# Substitutions in a minibinder against a thioredoxin family protein

The target is a thioredoxin family protein from Gemmatimonadota.

Target sequence: MTDVTAGPDLGAYWKNAFSWDDYLNREVQQNADLWKSLYGRAAVSDAARERANGLGGSWRILVISEDWCGDAFNTVPVMARLAEGVPGIELRVAKRDENLELMDAFLTNGSRSIPIAIVLREDDTVAGHWGPRPPELQEFVLSEKKKGERPVEEIYKDVRTWYARDRGETTVRQILDIIAAA

Starting binder sequence: SKAEKIAQYLIDNGDVEELKNDFGIGNDFFILYYYNDYNDEEGIDEMLTDEDMEEIVEAFFAKQ

Modelled complex:
Amino acid sequence: MTDVTAGPDLGAYWKNAFSWDDYLNREVQQNADLWKSLYGRAAVSDAARERANGLGGSWRILVISEDWCGDAFNTVPVMARLAEGVPGIELRVAKRDENLELMDAFLTNGSRSIPIAIVLREDDTVAGHWGPRPPELQEFVLSEKKKGERPVEEIYKDVRTWYARDRGETTVRQILDIIAAA
Amino acid sequence: SKAEKIAQYLIDNGDVEELKNDFGIGNDFFILYYYNDYNDEEGIDEMLTDEDMEEIVEAFFAKQ
Repeated sequence: MTDVTAGPDLGAYWKNAFSWDDYLNREVQQNADLWKSLYGRAAVSDAARERANGLGGSWRILVISEDWCGDAFNTVPVMARLAEGVPGIELRVAKRDENLELMDAFLTNGSRSIPIAIVLREDDTVAGHWGPRPPELQEFVLSEKKKGERPVEEIYKDVRTWYARDRGETTVRQILDIIAAA
Repeated sequence: SKAEKIAQYLIDNGDVEELKNDFGIGNDFFILYYYNDYNDEEGIDEMLTDEDMEEIVEAFFAKQ
């Protein structure tokens, strides 16, 4: 066992992570019909697929996710479509609550925020990570919470609206930006 | 009908002007979210088909 300062063995976590099919169809229980509906309607544009193919390379996206998380069901299905459409990209999913050592290596401002998409090179090194939300959406949420003028439920309705109009395009672009910068 | 009930739910619980605009440009993604809420309230465990989605949008505009 490595000491606590070495960080997680990302290759081992990848090896033990669920395929997308197993995650969606066996592991997701809460919001299962919503997860399946969002995946069924998720699409990656031809332009994004062509960009991804043009970048080349072999990439593995290890996603930390839980089925109760609204940011997860709005973004992870689109990441799965990206991987399906691009031969050089593979995706697997690890549950946060079963993988806390992994989660704690990718904290967001000290919190165990999800989803996190960890972009791995072939040698298990980290090219970058994405999440839990697009930065512009996260800035919106934090600003609204700081104002304290509305119930949190109303802020999350705005987040839902943002995802419904964005339809995963920002998430795909930002993940491809990570790959492009690697 | 199923489509009419869900369309009425959208009218009762959504922002009608935003929904009109989104449906007008072919964006029916909001239906998935409101239907998830509707299912929880009605005790329904059934997925919408593409045909259901089209019928819901048609029923929504028919109620305008």

All structures and binding changes here are computed predictions, not measurements.

## Binder helix 3 and the following loop

Problem: The first mutant combines Asn36Val and Glu46Asn. Binder Asn36 rests against target Leu34, and Glu46 grazes target Asp33. Is predicted binding enhanced?

Solution: No, it is diminished, and the start remains the working design. The mutant cannot be placed reliably on the target, so contacts offer no explanation.

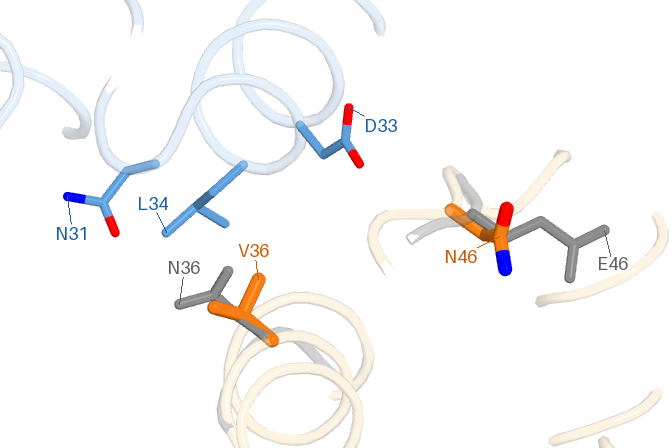
Asn36Val and Glu46Asn overlaid on the earlier pose, with old side chains gray, new ones orange, and target Asn31, Asp33 and Leu34 blue. Only one of the repeated predictions is pictured each time, with dashes for its possible hydrogen bonds; the description keeps to bonds found in a majority of the models.

Problem: Binder Asp37, in helix 3, forms a salt bridge with target Arg160. Does Asp37Tyr help or hurt?

Solution: It hurts predicted binding and is dropped. No dependable pose emerges, but a neutral ring presumably cannot replace the charge pairing.

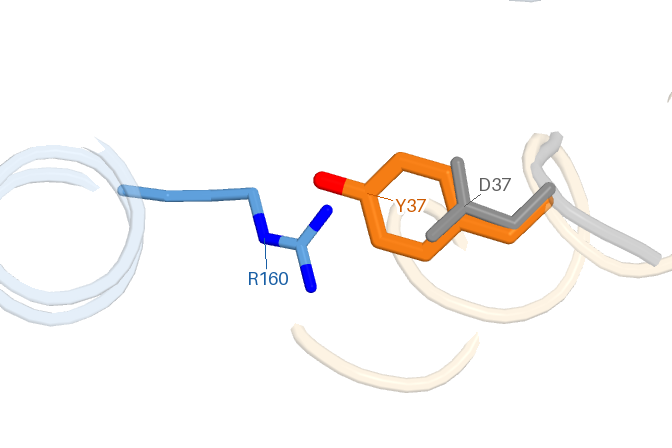
Asp37Tyr overlaid on the earlier pose, beside target Arg160.

Problem: Binder Tyr33 lies against target Leu38, Arg160 and Ala164 and hydrogen-bonds to Asn74. Does Tyr33Lys show enhanced affinity over the working design?

Solution: No, predicted affinity is diminished, so Tyr33 stays. The mutant's placement is uncertain, though a positive charge may be unwelcome near target Arg160.

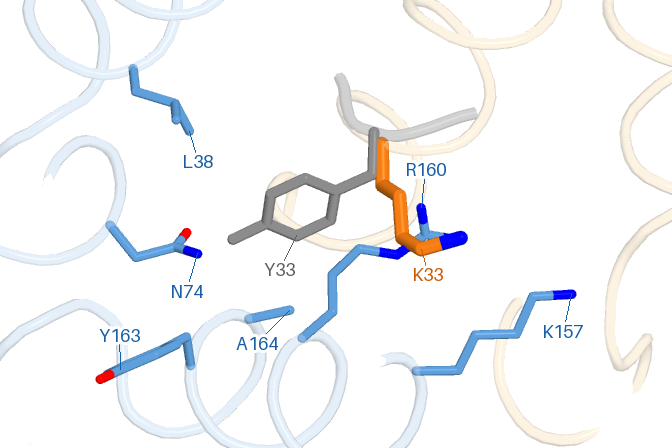
Tyr33Lys overlaid on the earlier pose, among target Leu38, Asn74, Arg160 and Ala164.

## The edges near target Arg165 and Asn31

Problem: Binder Asp22, in helix 2, pairs with target Arg165, while Glu46 skims target Asp33. Is Asp22Glu with Glu46Asp enhancing, neutral or detrimental?

Solution: Detrimental to predicted affinity, and neither is kept. Both preserve charge, so side-chain length may matter, but there is no trustworthy pose to show where.

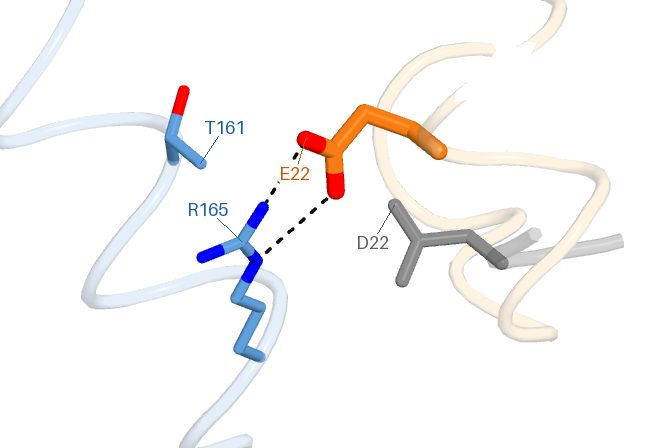
Asp22Glu with target Thr161 and Arg165.

Problem: Binder Asp40, in helix 3, has no consistent contact with the target. Summarise the binding consequence of Asp40Gln.

Solution: Greatly enhanced predicted binding, and Gln40 enters the working design. It only brushes target Asn31, but binder Asn36 gains a hydrogen bond to that residue, while binder Leu32 loses contact with target Leu38. Replacing a charge with a longer, neutral amide may help this end of the helix settle, though the contacts hardly explain so large a gain.

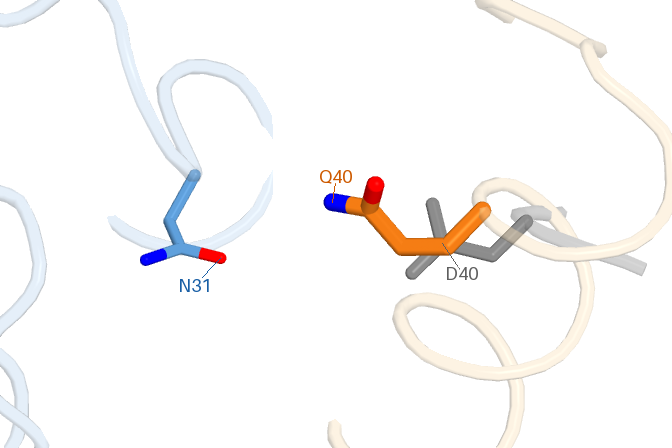
Asp40Gln with target Asn31.

Problem: Asp22Leu replaces the binder aspartate that forms a salt bridge with target Arg165. What does it do to binding?

Solution: It greatly weakens predicted binding, and the mutant is set aside. Leu22 leans on Arg165, and binder Glu18 and Phe30 gain contact with target Thr161 and Arg160, respectively. In this setting, those contacts apparently cannot repay the lost salt bridge.

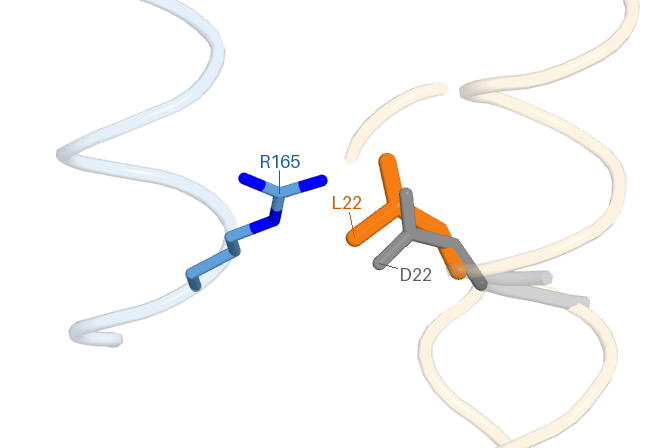
Asp22Leu with target Arg165.

## Where binder helices 2 and 3 meet the target

Problem: Asp22Leu now comes with Phe30Ile. Binder Asp22 pairs with target Arg165, and Phe30 covers target Thr161 and Ala164. Is predicted binding enhanced?

Solution: Yes, and both are carried forward. Leu22 again rests on Arg165, while Ile30 meets target Arg160, Thr161 and Ala164. Binder Asn13 gains a backbone hydrogen bond with target Lys157, and binder Tyr33 and Met47 reach target Phe73 and Ser37, respectively. Since Asp22Leu alone does badly, Phe30Ile makes the difference here, perhaps because a smaller hydrophobic side chain lets the helices seat more closely.

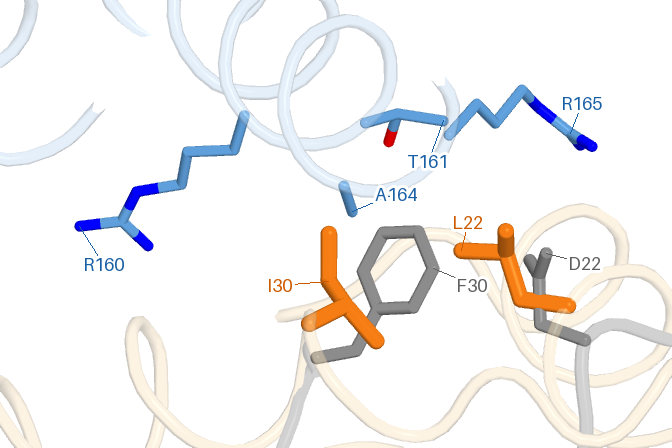
Phe30Ile and Asp22Leu with target Arg160, Thr161, Ala164 and Arg165.

Problem: Binder Asn21 just reaches target Arg165, and Phe29 sits against target Leu38, Arg41 and Arg167. Does Asn21Glu with Phe29Arg help or hurt?

Solution: The pair helps predicted binding and is kept. Glu21 forms a salt bridge with Arg165. Arg29 hydrogen-bonds to the backbone of target Arg41 and touches Ala164, though it approaches the positive Arg167. Binder Ile30 loses contact with target Arg160. Renewed charge pairing at Arg165 may contribute, but neither substitution is tested alone.

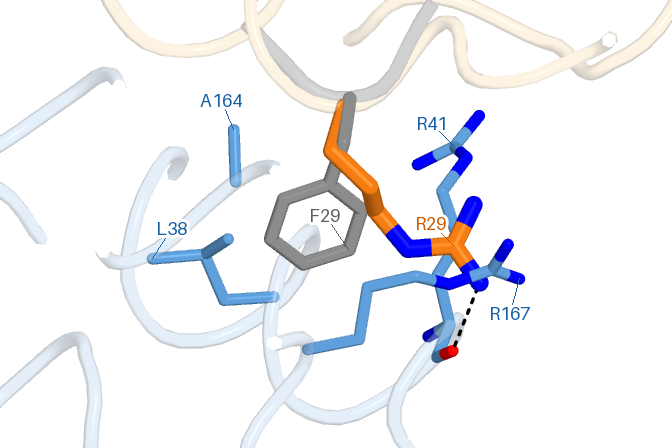
Phe29Arg with target Leu38, Arg41, Ala164 and Arg167.

Problem: Binder Leu32 contacts target Ser37, Leu38 and Arg41, while Asn36 hydrogen-bonds to target Asn31 and touches Leu34. Does Leu32Phe with Asn36Gln show enhanced affinity?

Solution: No, predicted affinity is comparable, and the working design stands. Phe32 loses Leu38, and Gln36 keeps the hydrogen bond but loses Leu34. Elsewhere, binder Glu18 and Asp28 gain salt bridges as hydrogen bonds to target Lys157 and Thr161 disappear, so gains and losses may cancel.

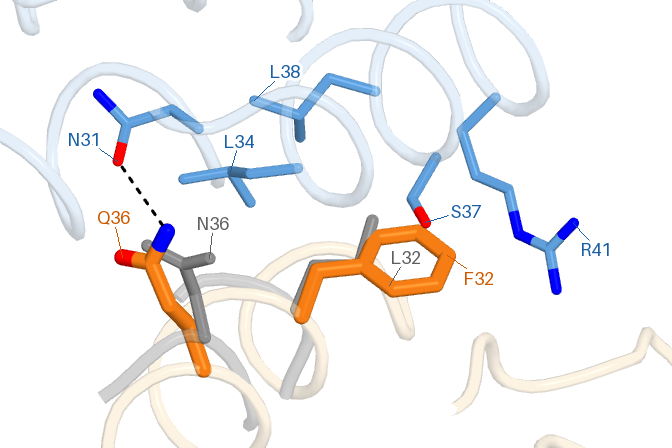
Leu32Phe and Asn36Gln with target Asn31, Leu34, Ser37, Leu38 and Arg41.

Problem: Binder Leu22 lies along target Arg165. Classify Leu22Tyr as enhancing, neutral or detrimental.

Solution: Strongly detrimental to predicted affinity, so Leu22 stays. Tyr22 touches both target Arg165 and Thr161, while binder Glu18 loses its hydrogen bond to Thr161. The bulky ring may crowd this edge.

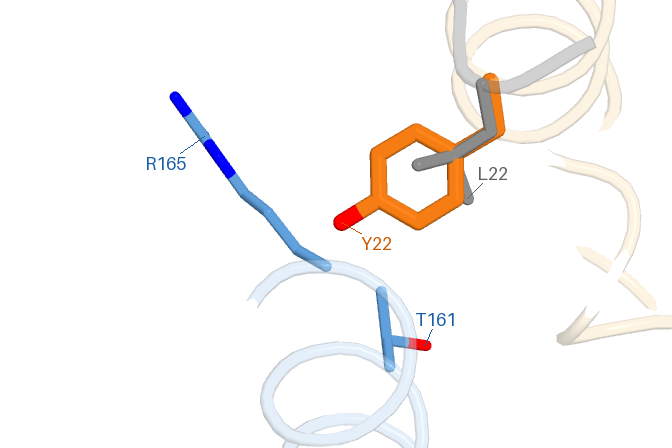
Leu22Tyr with target Thr161 and Arg165.

Problem: Binder Glu21 makes a salt bridge with target Arg165. Summarise the consequence of Glu21Ser.

Solution: Essentially unaltered predicted binding, and Glu21 is retained. Serine scarcely reaches Arg165, which suggests that this salt bridge adds little and cautions against crediting it for the earlier gain.

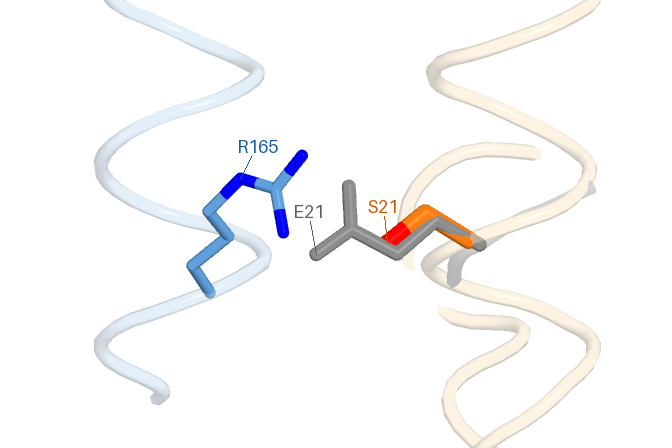
Glu21Ser with target Arg165.

Problem: Binder Tyr33 now nestles among target Leu34, Leu38, Phe73 and Arg160, hydrogen-bonding to Asn74. What does Tyr33Glu do to binding?

Solution: Nothing notable; predicted binding holds steady, and Tyr33 stays. Glu33 loses Leu38 but keeps the hydrogen bond and adds a salt bridge with Arg160. Binder Arg29 shifts from target Arg41 to Asn74, and binder Asp28 pairs with Arg41. Attraction to Arg160 may compensate for the missing ring, as lysine's charge could not.

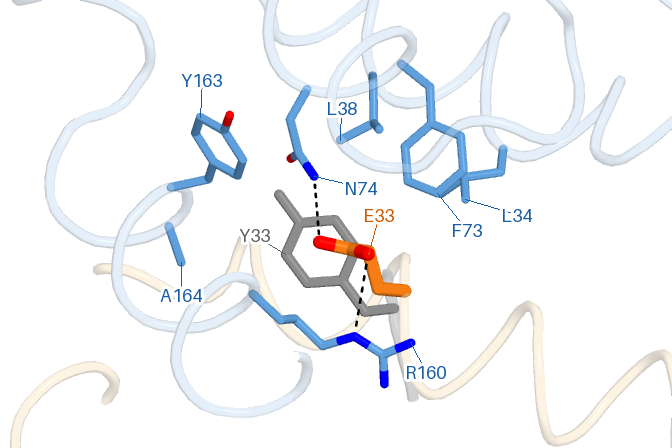
Tyr33Glu among target Leu34, Leu38, Phe73, Asn74 and Arg160.

Problem: Binder Ile30 presses against target Thr161. Is predicted binding enhanced by Ile30Ala?

Solution: No, it is diminished, and Ile30 remains. Alanine makes only glancing contact with target Ala164, and binder Asp15 comes near the similarly negative target Asp158. A methyl group is probably too small to fill this space.

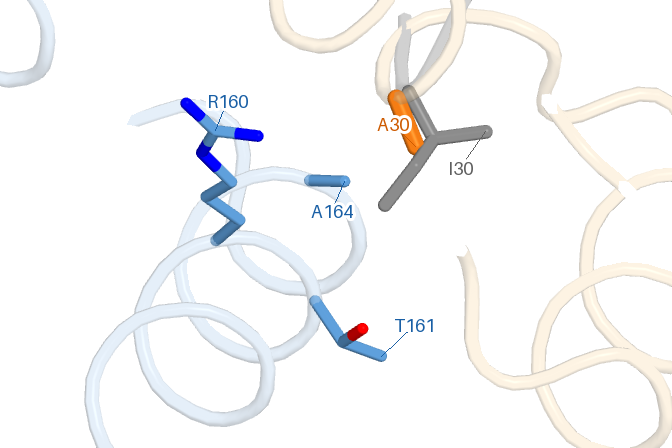
Ile30Ala with target Arg160, Thr161 and Ala164.

## The binder's loops and neighbouring helices

Problem: Binder Asn27, in a loop, hydrogen-bonds to the backbone of target Ala164. Binder Met53, in helix 4, grazes target Arg41. Does Asn27Phe with Met53Trp help or hurt?

Solution: The pair badly hurts predicted binding and is discarded. No reliable arrangement of the complex results. Phenylalanine's side chain cannot supply the hydrogen bond, but added bulk at either site could also be responsible.

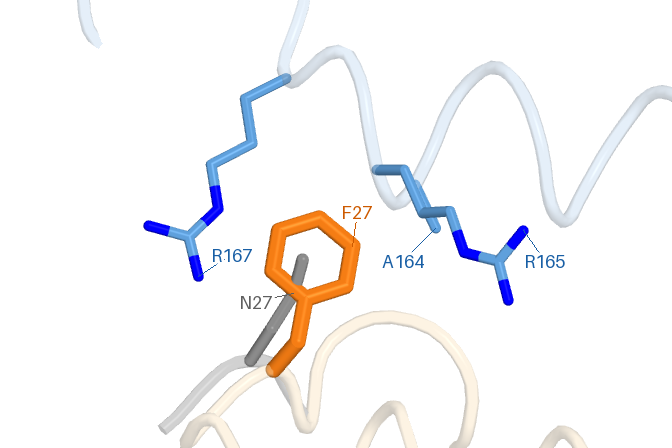
Asn27Phe with target Ala164, Arg165 and Arg167.

Problem: Binder Glu18, in helix 2, hydrogen-bonds to target Thr161. Binder Arg29 bonds to the backbone of target Arg41, touches Ala164 and lies near Arg167. Does Glu18Ser with Arg29Leu show enhanced affinity?

Solution: Yes, predicted affinity is enhanced, and both join the working design. Leu29 fits against target Leu38, Arg41 and Arg167, while Ser18 hardly reaches Thr161. Binder Tyr34 gains contact with target Arg160, although binder Asp15 nears target Asp158. Leucine may suit the arginines' hydrocarbon stems without repelling their charged tips, but its share of the gain is unknown.

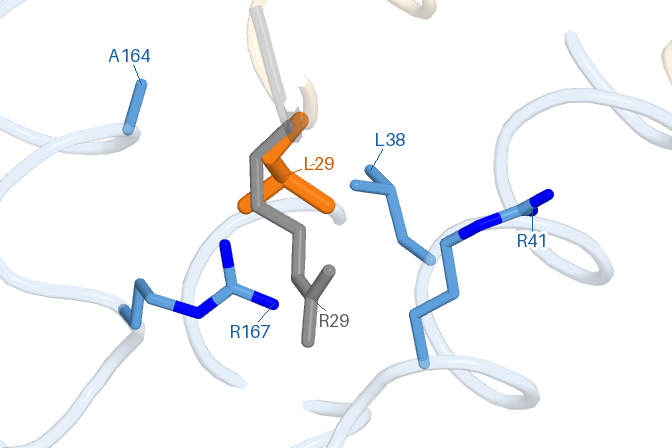
Arg29Leu with target Leu38, Arg41, Ala164 and Arg167.

Problem: Binder Ser18 skims target Thr161, and the loop residue Met47 spans target Asp33, Lys36 and Ser37. Is Ser18Glu with Met47Lys enhancing, neutral or detrimental?

Solution: Detrimental to predicted affinity, so neither is kept. Glu18 regains its hydrogen bond to Thr161 but sits near the negative target Asp158, and Lys47 touches only Asp33. Charge repulsion, lost loop contacts or both may explain the decline.

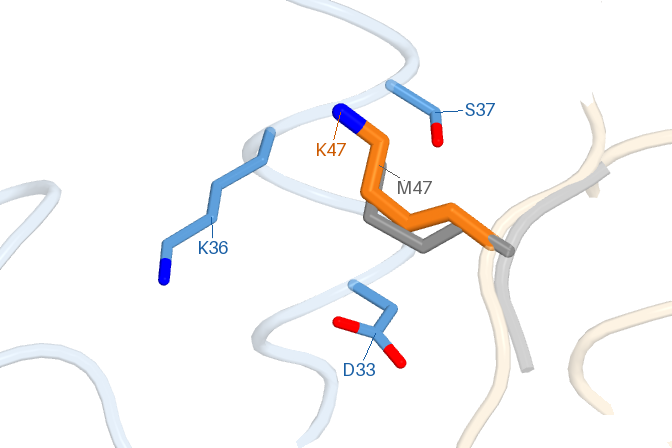
Met47Lys with target Asp33, Lys36 and Ser37.

## The whole interface

The best design in the series carries Glu18Ser, Asn21Glu, Asp22Leu, Phe29Leu, Phe30Ile and Asp40Gln. Its interface is modelled with confidence, and its predicted binding is far better than the start's.

Final sequence: SKAEKIAQYLIDNGDVESLKELFGIGNDLIILYYYNDYNQEEGIDEMLTDEDMEEIVEAFFAKQ

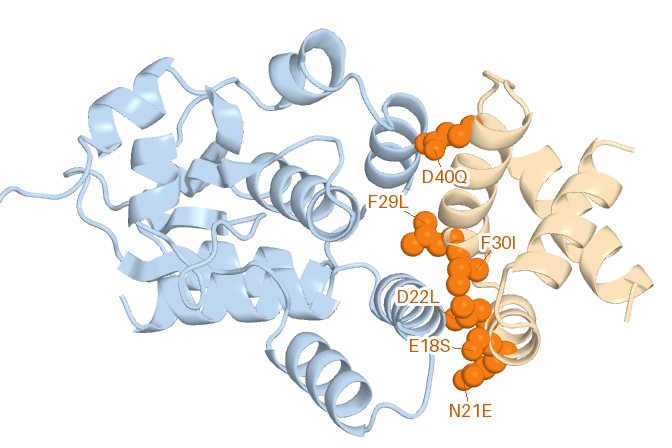
The final complex, with the target pale blue, the binder pale orange and side chains that differ from the start as orange spheres.

The predictions favor an interface carried by binder helix 3, with medium-sized hydrophobic side chains at positions 29, 30 and 32 facing target Leu38, Arg41, Thr161 and Ala164. The evidence is clearest at 30, where isoleucine outperforms both phenylalanine and alanine alongside Leu22. Near target Arg160 and Asn74, they favor aspartate at binder position 37 and tyrosine or glutamate at 33. Near target Asn31, they favor neutral amides at 36 and especially 40.

Toward target Arg165, binder position 21 accepts glutamate or serine, while leucine at 22 is favored only in company with Ile30. The substitutions to avoid are lysine at 33, tyrosine at 22 or 37, and alanine at 30. Keeping a small Ser18, a hydrogen-bonding Asn27 and a flexible, nonpolar Met47 in the binder also agrees with the predictions, although that advice rests on paired substitutions.